# Side-chain swaps in a minibinder against peptide-methionine (R)-S-oxide reductase

The target was peptide-methionine (R)-S-oxide reductase from Bacteroidota.

Target sequence: MQHWKDIIHLVECGQAPHPDPIVKTKEDWKNILDEQTYRITREGGTEAAGSGSHCSRFEPGIYNCSCCKIPLFDSTTKFESGSGWPSFDKPLEPNSIRYIKDVSYGMVRVEIQCHRCEAHLGHVFPDGPTATGLRYCVNSLSLLKAD

Starting binder sequence: QPLFIFKEPGSKSGRKIESMEEAEDLYETIREFLKDNGIEKFISLEELRKKFEEAVKKGEPQTVNLPFPPL

Structure prediction before any mutation:
């Protein structure tokens, strides 16, 4: 089970490359993704709080990366945070998430990305209410509910 | 019975901490993460200890706001 200390270690010491990478250009992604999903996942945007379909609704199943479609989160790890974005307490697989120190706009956070395709997902915080102590705060446009 | 709730400002959920030892461990981890980035918005260890005393005195948990924005 990963905790905040493990996440910080990965940020500071790095992660091995994902074993099954995607090789696509920004133009390739623009041709595949709708404009809002592209802006969020490829340009590091943030959707408005409470605007996404996955925010307040519980939907059983697996949430995949909206870009490369690998599974990222299980609905069983989703919890209500009141933040306006979907929140999860851990990924399906630890290696599915890439962690990066984010110092944008004079702020310090840990950005989370799909490890396979580097799609921007959101940020992770150490204030989770469950046993992991983690809150993965994810843009709903970065996820696609699998059937 | 928690002594602290570490949370982002405005969040409805937070990490409940039941001992000063757990709180200091988490505090130190966050402070080390911030060290080289010049952000001085997080409380001092002295302030954390004062919150511990207040939690014991009042019999209710004290909130520790994370120094991270909610995004």
């Amino acid at each position: 089970m990963q905790h905040w200390k493990d996440i910080i270690h990965l940020v500071e010491c790095g992660q091995a490359p994902h074993p099954d990478p995607i090789v696509k250009t920004k133009e390739d992604w623009k041709n595949i993704l709708d404009e809002q999903t592209y802006r969020i996942t490829r340009e590091g945007g943030t959707e408005a709080a409470g605007s996404g379909s996955h925010c307040s609704r519980f939907e059983p199943g697996i949430y995949n990366c909206s870009c490369c479609k690998i599974p990222l989160f299980d609905s069983t790890t989703k919890f209500e945070s009141g933040s306006g974005w979907p929140s999860f307490d851990k990924p399906l697989e630890p290696n599915s998430i890439r962690y990066i120190k984010d110092v944008s706009y004079g702020m310090v956070r840990v950005e989370i990305q799909c490890h396979r395709c580097e799609a921007h997902l959101g940020h992770v915080f150490p204030d989770g209410p469950t046993a992991t102590g983690l809150r993965y705060c994810v843009n709903s446009l970065s996820l696609l509910k699998a059937d | 019975q928690p002594l602290f709730i570490f949370k982002e400002p405005g969040s409805k959920s937070g990490r409940k901490i039941e001992s000063m030892e757990e709180a200091e461990d988490l505090y130190e981890t966050i402070r080390e993460f911030l060290k080289d980035n010049g952000i001085e918005k997080f409380i001092s260890l002295e302030e954390l200890r004062k919150k511990f005393e207040e939690a014991v005195k009042k019999g209710e948990p004290q909130t520790v706001n994370l120094p991270f924005p909610p995004l």

Nothing was measured in a laboratory, so every structure and outcome below is a computed prediction.

## 1. Lys12Trp and Leu26Val

Each variant was built on the template, the best design so far, initially the starting binder. Binder Lys12, in a loop, shared a backbone hydrogen bond with target Ser81 and lay against Gly82. Helical Leu26 only grazed target Trp4 and Pro126.

With these swaps, the binder was predicted to bind less avidly. Trp12 merely brushed target Glu80 and Ser81, and Val26 made no steady contact. The binder shifted, and its Glu8 and Arg15 lost their hydrogen bonds to target Asp127. The bulky indole may have fitted poorly beside the target loop.

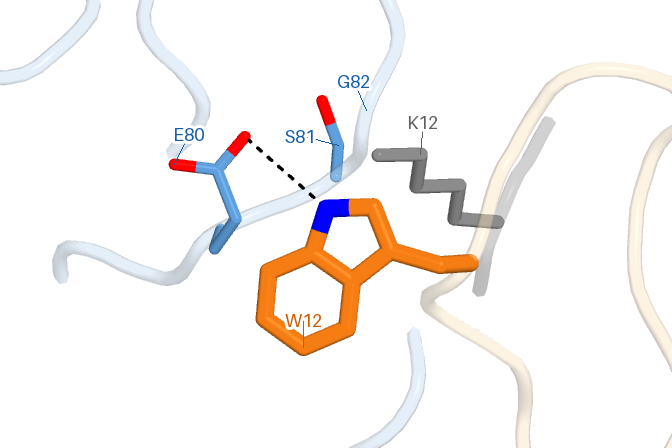
Lys12Trp beside target Glu80, Ser81 and Gly82, with the old side chain gray, the new one orange and target residues blue. Here and below, any dashes link polar atoms that lie close in one sampled model; the text follows the consensus of the predictions, so the two can differ.

## 2. Lys12Thr and Arg15Phe

Binder Lys12 bonded to target Ser81. Arg15, on the binder's second strand, paired backbones with target Asp127 and touched Gly133.

In this variant, predicted recognition of the target was far poorer than in the template. No reliable binding arrangement emerged. An aromatic ring may have been unwelcome beside the acidic Asp127, though either swap could have been responsible.

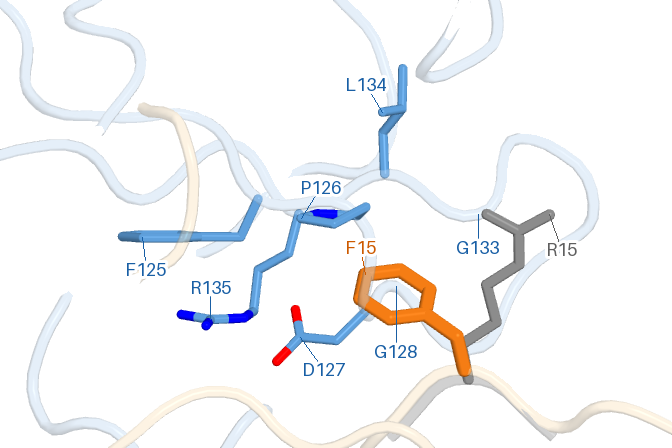
Arg15Phe overlaid on the template's pose, near target Pro126, Asp127 and Gly133.

## 3. Asp25Tyr and Phe33Gln

Both positions lay on the binder's first helix. Asp25 formed a salt bridge with target Lys5, while Phe33 nestled among target Ile8, Lys101, Val108, Arg109 and Val110.

Modelling suggested much poorer binding. The binder could not be placed with confidence. A polar amide probably suited that largely hydrophobic patch badly, and the charge pair was removed as well.

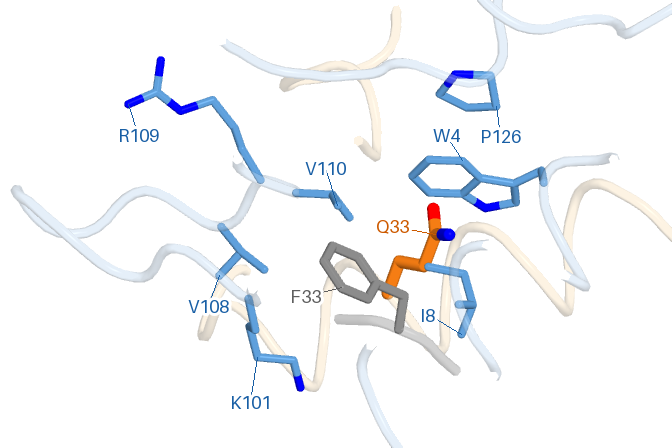
Phe33Gln overlaid on the template's pose, among target Ile8, Lys101, Val108 and Val110.

## 4. Glu8Gly and Leu66Tyr

Binder Glu8, in a loop, formed a salt bridge with target Arg135. Its backbone bonded to target Asp127, which brought two negative charges close. Leu66, in the binder's tail, rested on target Pro126 and Asp127.

The pair amounted to a predicted setback. Gly8 had no lasting contact, and Tyr66 kept only Asp127. Glycine removed the repulsion but offered no packing in return, which may explain part of the loss.

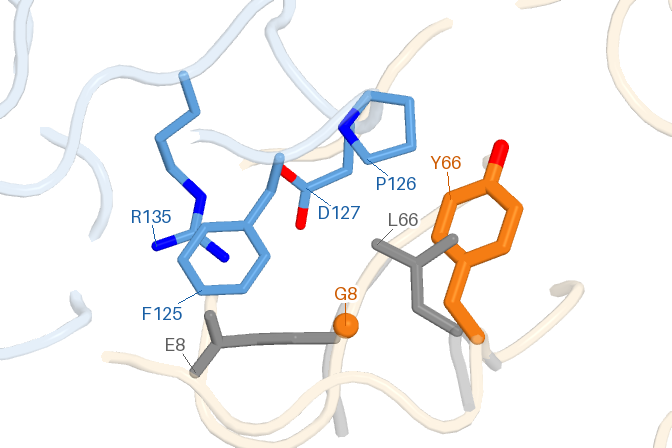
Leu66Tyr and Glu8Gly near target Phe125, Pro126, Asp127 and Arg135.

## 5. Lys12Arg and Asp25Asn

Binder Lys12 lay along target Ser81 and Gly82, and Asp25 paired with target Lys5.

Relative to the template, these swaps seemed to strongly disfavor the modelled complex. No dependable pose was found. Arginine kept the charge at position 12, but asparagine could not form the salt bridge, a possible cause that was never tested alone.

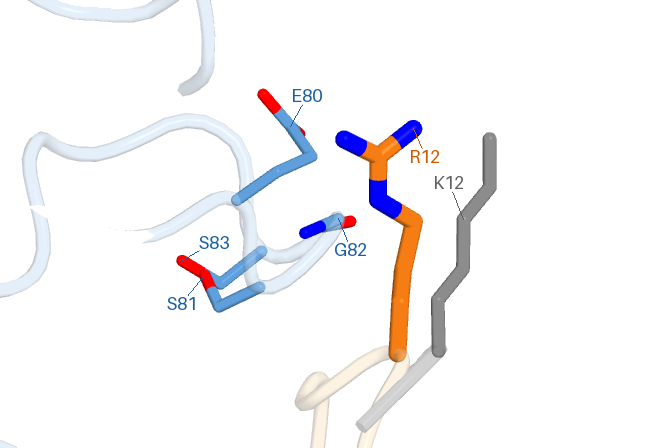
Lys12Arg overlaid on the template's pose, beside target Glu80 through Ser83.

## 6. Lys12Asn and Leu66Ile

Binder Lys12 held target Ser81 through its backbone, and Leu66 covered target Pro126 and Asp127.

Predicted binding deteriorated sharply. The binder's position became uncertain, leaving no contacts to explain why. Both swaps changed the side chain's shape close to the backbone, which may have disturbed the loops.

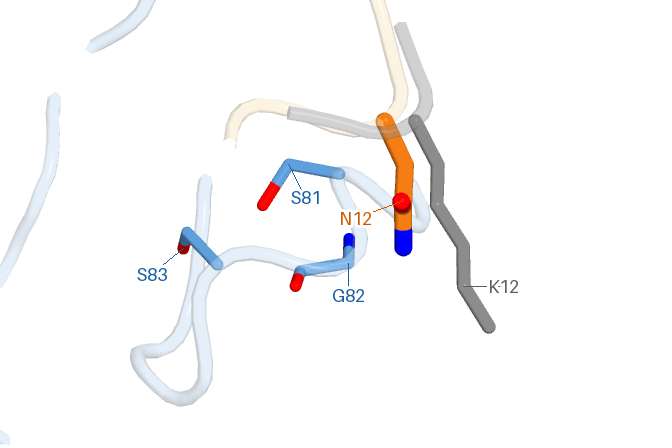
Lys12Asn overlaid on the template's pose, beside target Ser81, Gly82 and Ser83.

## 7. Ile30Trp and Phe68Glu

Binder Ile30, on the first helix, touched target Pro126. Phe68, in the tail, sat against target Val108, Arg109, Phe125 and Pro126.

With these swaps, the binder was expected to bind far less avidly. No convincing complex formed in the prediction. Glutamate would put a charge on a mostly nonpolar surface, and tryptophan may have crowded the same area.

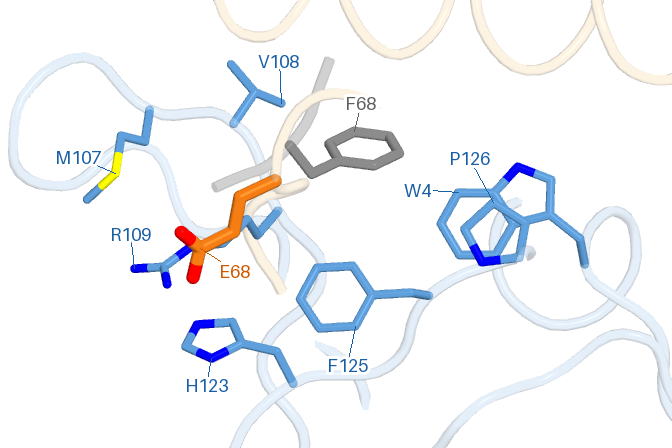
Phe68Glu overlaid on the template's pose, near target Val108, Arg109, Phe125 and Pro126.

## 8. Phe6Arg and Ile39Trp

Binder Phe6, on the first strand, made glancing contact with target Asp127. Ile39, in a loop, leaned on target Val108.

Computed recognition was much poorer than the template's. The binder had no trustworthy placement. Arginine might have disrupted the binder's own packing, or tryptophan might have been too large beside Val108.

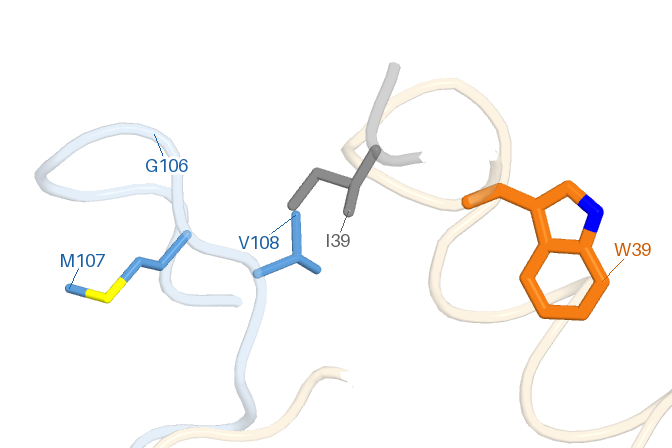
Ile39Trp overlaid on the template's pose, beside target Gly106, Met107 and Val108.

## 9. Glu8Val and Pro70Asn

Binder Glu8 sat between an attractive charge, target Arg135, and a repulsive one, target Asp127. Pro70, in the tail, only skimmed target Trp85.

Modelling suggested far better binding, and this variant became the template. Val8 kept the backbone bond to Asp127 and added packing against target Phe125, while Asn70 hydrogen-bonded to Arg135. Binder Ser13 also gained a backbone bond to target Ser81.

Valine plausibly relieved the repulsion while supplying the packing that glycine had lacked, and asparagine gave Arg135 a new partner. Neither swap was tested separately.

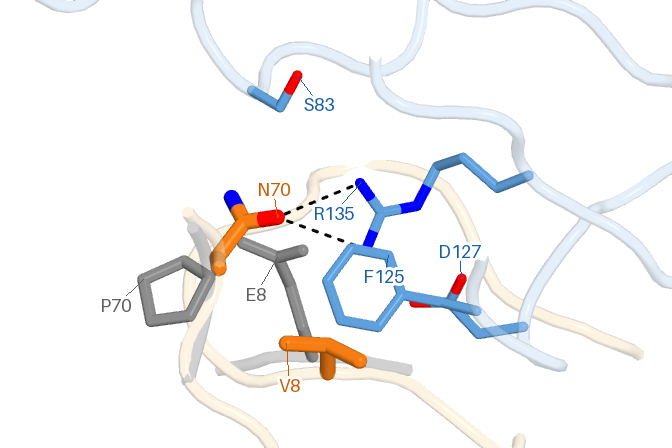
Glu8Val and Pro70Asn near target Phe125, Asp127 and Arg135.

## 10. Arg15Gln and Asn37Gln

Binder Arg15 lay against target Asp127 and Gly133, and loop residue Asn37 touched target Val108.

The predicted change was about neutral, so the template stayed. Gln15 kept both neighbours and hydrogen-bonded to the backbones of target Pro126 and Gly133, while Gln37 still met Val108. These bonds may have offset those lost from binder Ser11 and Ser13 to target Ser81. A positive charge at position 15 appeared dispensable.

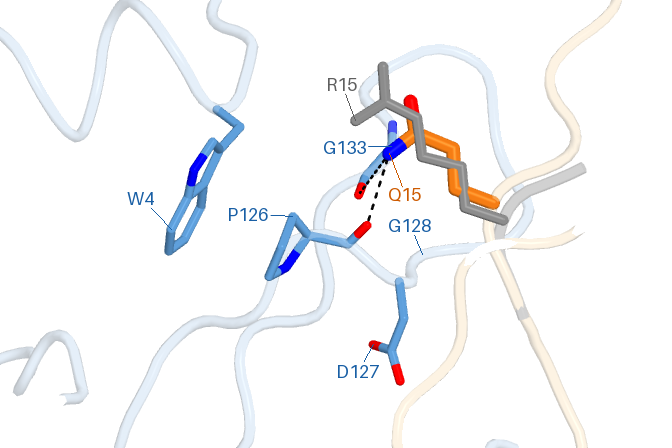
Arg15Gln near target Pro126, Asp127 and Gly133.

## 11. Ser11Lys and Lys12Gln

Binder Ser11 and Lys12 both hydrogen-bonded to the backbone of target Ser81.

Relative to the template, the pair seemed to disfavor the predicted complex. Lys11 brought its positive charge close to target Arg135, Gln12 hardly reached Ser81, and binder Asn70 lost its bond to Arg135. Repulsion and a loosened loop were both plausible causes.

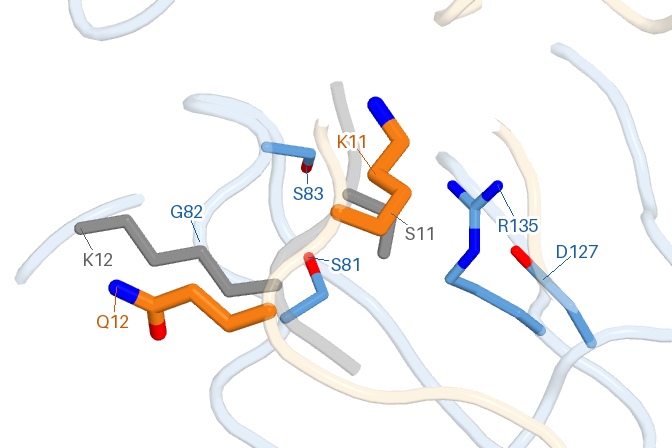
Ser11Lys and Lys12Gln near target Ser81, Gly82 and Arg135.

## 12. Leu34Ile and Asn70His

Binder Leu34, on the first helix, lightly touched target Val108, and Asn70 bonded to target Arg135.

Computed binding deteriorated greatly. Ile34 made no steady contact, and His70 lay elsewhere, brushing target Met107 and Val108. Binder Ile30 and Leu66 both left target Pro126. Losing the bond to Arg135 may have let the tail slip.

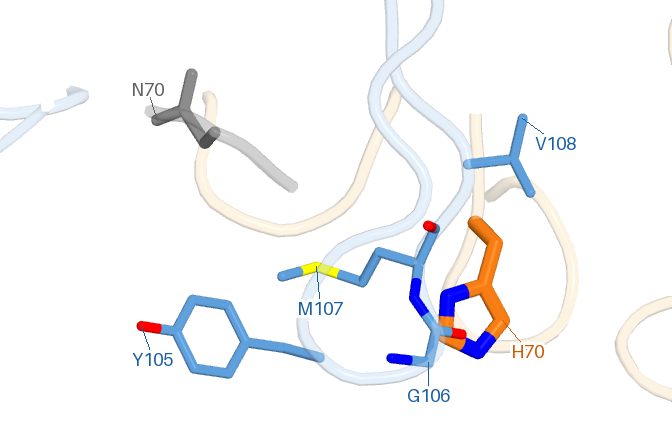
Asn70His, with the old binder overlaid on the new pose, near target Met107 and Val108.

## 13. Pro69Ser and Leu71Pro

Binder Pro69 rested on target Met107 and Arg109. The terminal Leu71 touched target Trp85 and bonded to Arg109 through its backbone.

With these swaps, the binder was predicted to bind more avidly, and both were carried into the template. Ser69 stayed on Met107 and took over the backbone bond to Arg109. Pro71 fitted against target Trp85, Phe125 and Cys137. Its compact ring probably suited this aromatic recess, though the gain belonged to the pair.

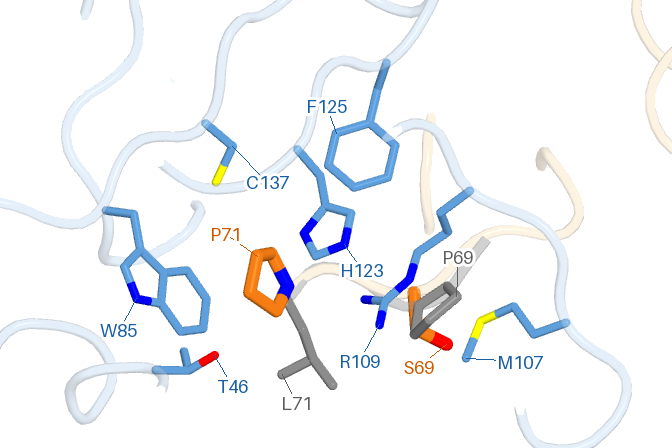
Leu71Pro and Pro69Ser near target Trp85, Met107, Arg109, Phe125 and Cys137.

## 14. Pro9Lys and Glu40Asp

Neither of these binder loop residues had a steady contact with the target.

Predicted recognition was roughly equal to that of the template, which was retained. The new residues also stayed clear of the target, which probably explained the tolerance. A backbone bond from binder Phe33 to target Lys101 disappeared without evident cost.

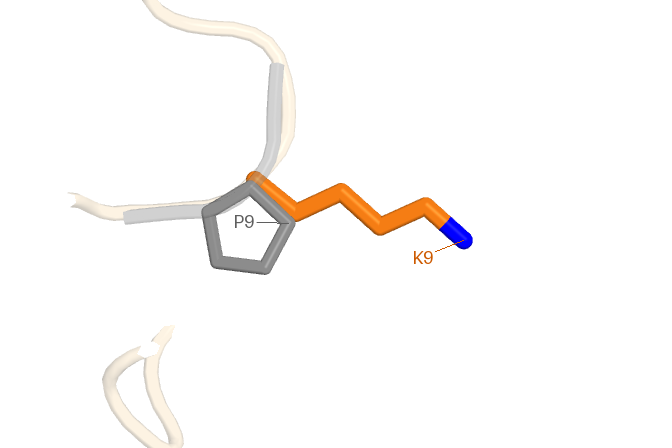
Pro9Lys, with no target residue close enough to draw.

## 15. Leu66Val and Phe68Leu

Binder Leu66 lay on target Pro126, and Phe68 spanned target Val108, Phe125 and Pro126.

Modelling suggested poorer binding. Val66 scarcely reached Pro126, Leu68 exchanged Val108 for target Trp4, and binder Ser69 lost its bond to target Arg109. The smaller side chains may have left this surface underfilled.

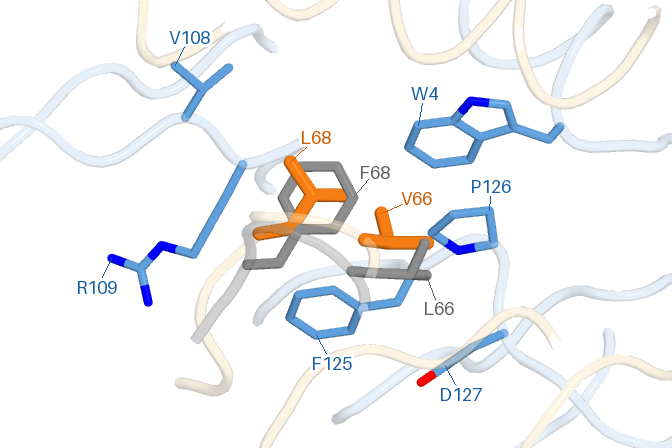
Phe68Leu and Leu66Val near target Trp4, Val108, Phe125 and Pro126.

## 16. Leu66Phe and Phe68Tyr

Binder Leu66 and Phe68 met over target Pro126, with Phe68 also reaching target Val108 and Phe125.

The result was a large predicted setback. Phe66 added contact with target Asp127, while Tyr68 left Pro126 and gained target Arg109. Binder Asp36 also came near the like-charged target Glu12. Extra bulk may have nudged the binder out of position. Together with the previous variant, this suggested a narrow size preference for the pair.

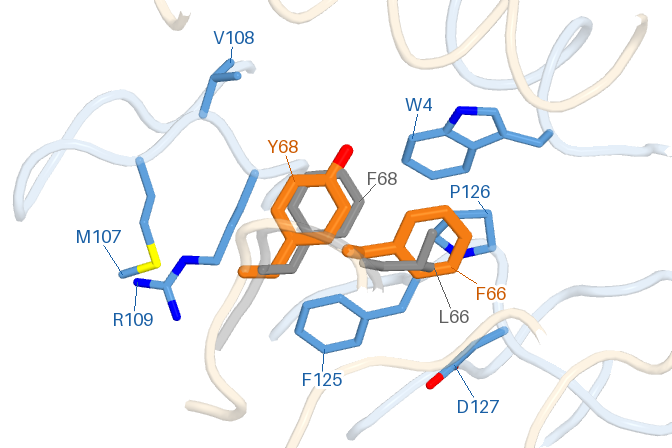
Phe68Tyr and Leu66Phe near target Val108, Arg109, Phe125, Pro126 and Asp127.

## 17. Phe33Leu and Ser69Leu

Binder Phe33 contacted target Trp4, Ile8, Lys101, Val108, Arg109 and Val110. Ser69 touched target Met107 and bonded to Arg109.

Relative to the template, these swaps seemed to leave the modelled complex about as favorable, and they were not kept. Leu33 retained the packing except with Arg109, which binder Phe68 picked up, and it lost the backbone bond to Lys101. Leu69 preserved both of serine's interactions. Considered alongside the glutamine variant, this suggested that position 33 needed hydrophobicity more than an aromatic ring.

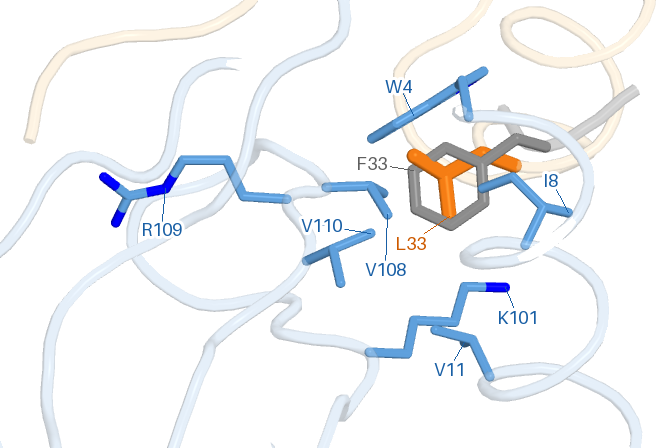
Phe33Leu among target Trp4, Ile8, Lys101, Val108, Arg109 and Val110.

## The best design and its lessons

Variant 13 was the best overall, carrying Glu8Val, Pro69Ser, Pro70Asn and Leu71Pro. Its interface was modelled with confidence, and its predicted binding was far better than the starting binder's.

Final binder sequence: QPLFIFKVPGSKSGRKIESMEEAEDLYETIREFLKDNGIEKFISLEELRKKFEEAVKKGEPQTVNLPFSNP

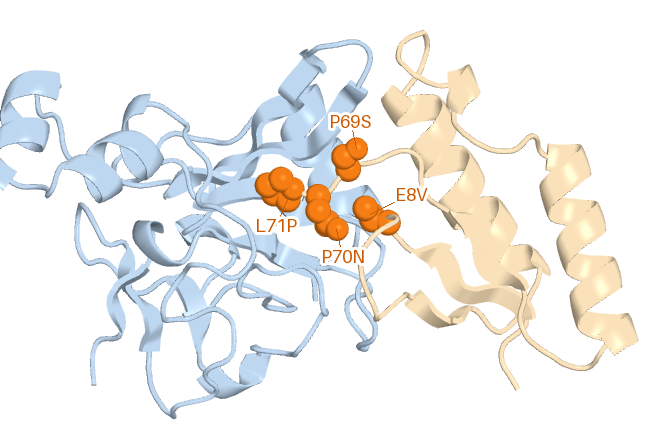
The final complex, with the target pale blue, the binder pale orange and side chains that differ from the start as orange spheres.

Because every variant combined two swaps, preferences at single positions remained inferences. The predictions favored hydrophobic cover of the target surface around Trp4, Val108, Phe125 and Pro126. This meant phenylalanine or leucine at binder position 33, supported by Ile30, Leu66 and Phe68.

Near target Asp127 and Arg135, they favored a small nonpolar residue at binder position 8 and a neutral hydrogen-bonding one at 70, here valine and asparagine. Proline at binder position 71 suited target Trp85, Phe125 and Cys137. Position 69 accepted serine or leucine, each bonding through its backbone to target Arg109.

They also favored keeping binder Lys12 against target Ser81, since every variant replacing it fared worse, and a long polar side chain at 15. Swaps to avoid included polar or charged residues at binder positions 33 and 68, a positive charge beside target Arg135, and shrinking or enlarging the Leu66 and Phe68 pair.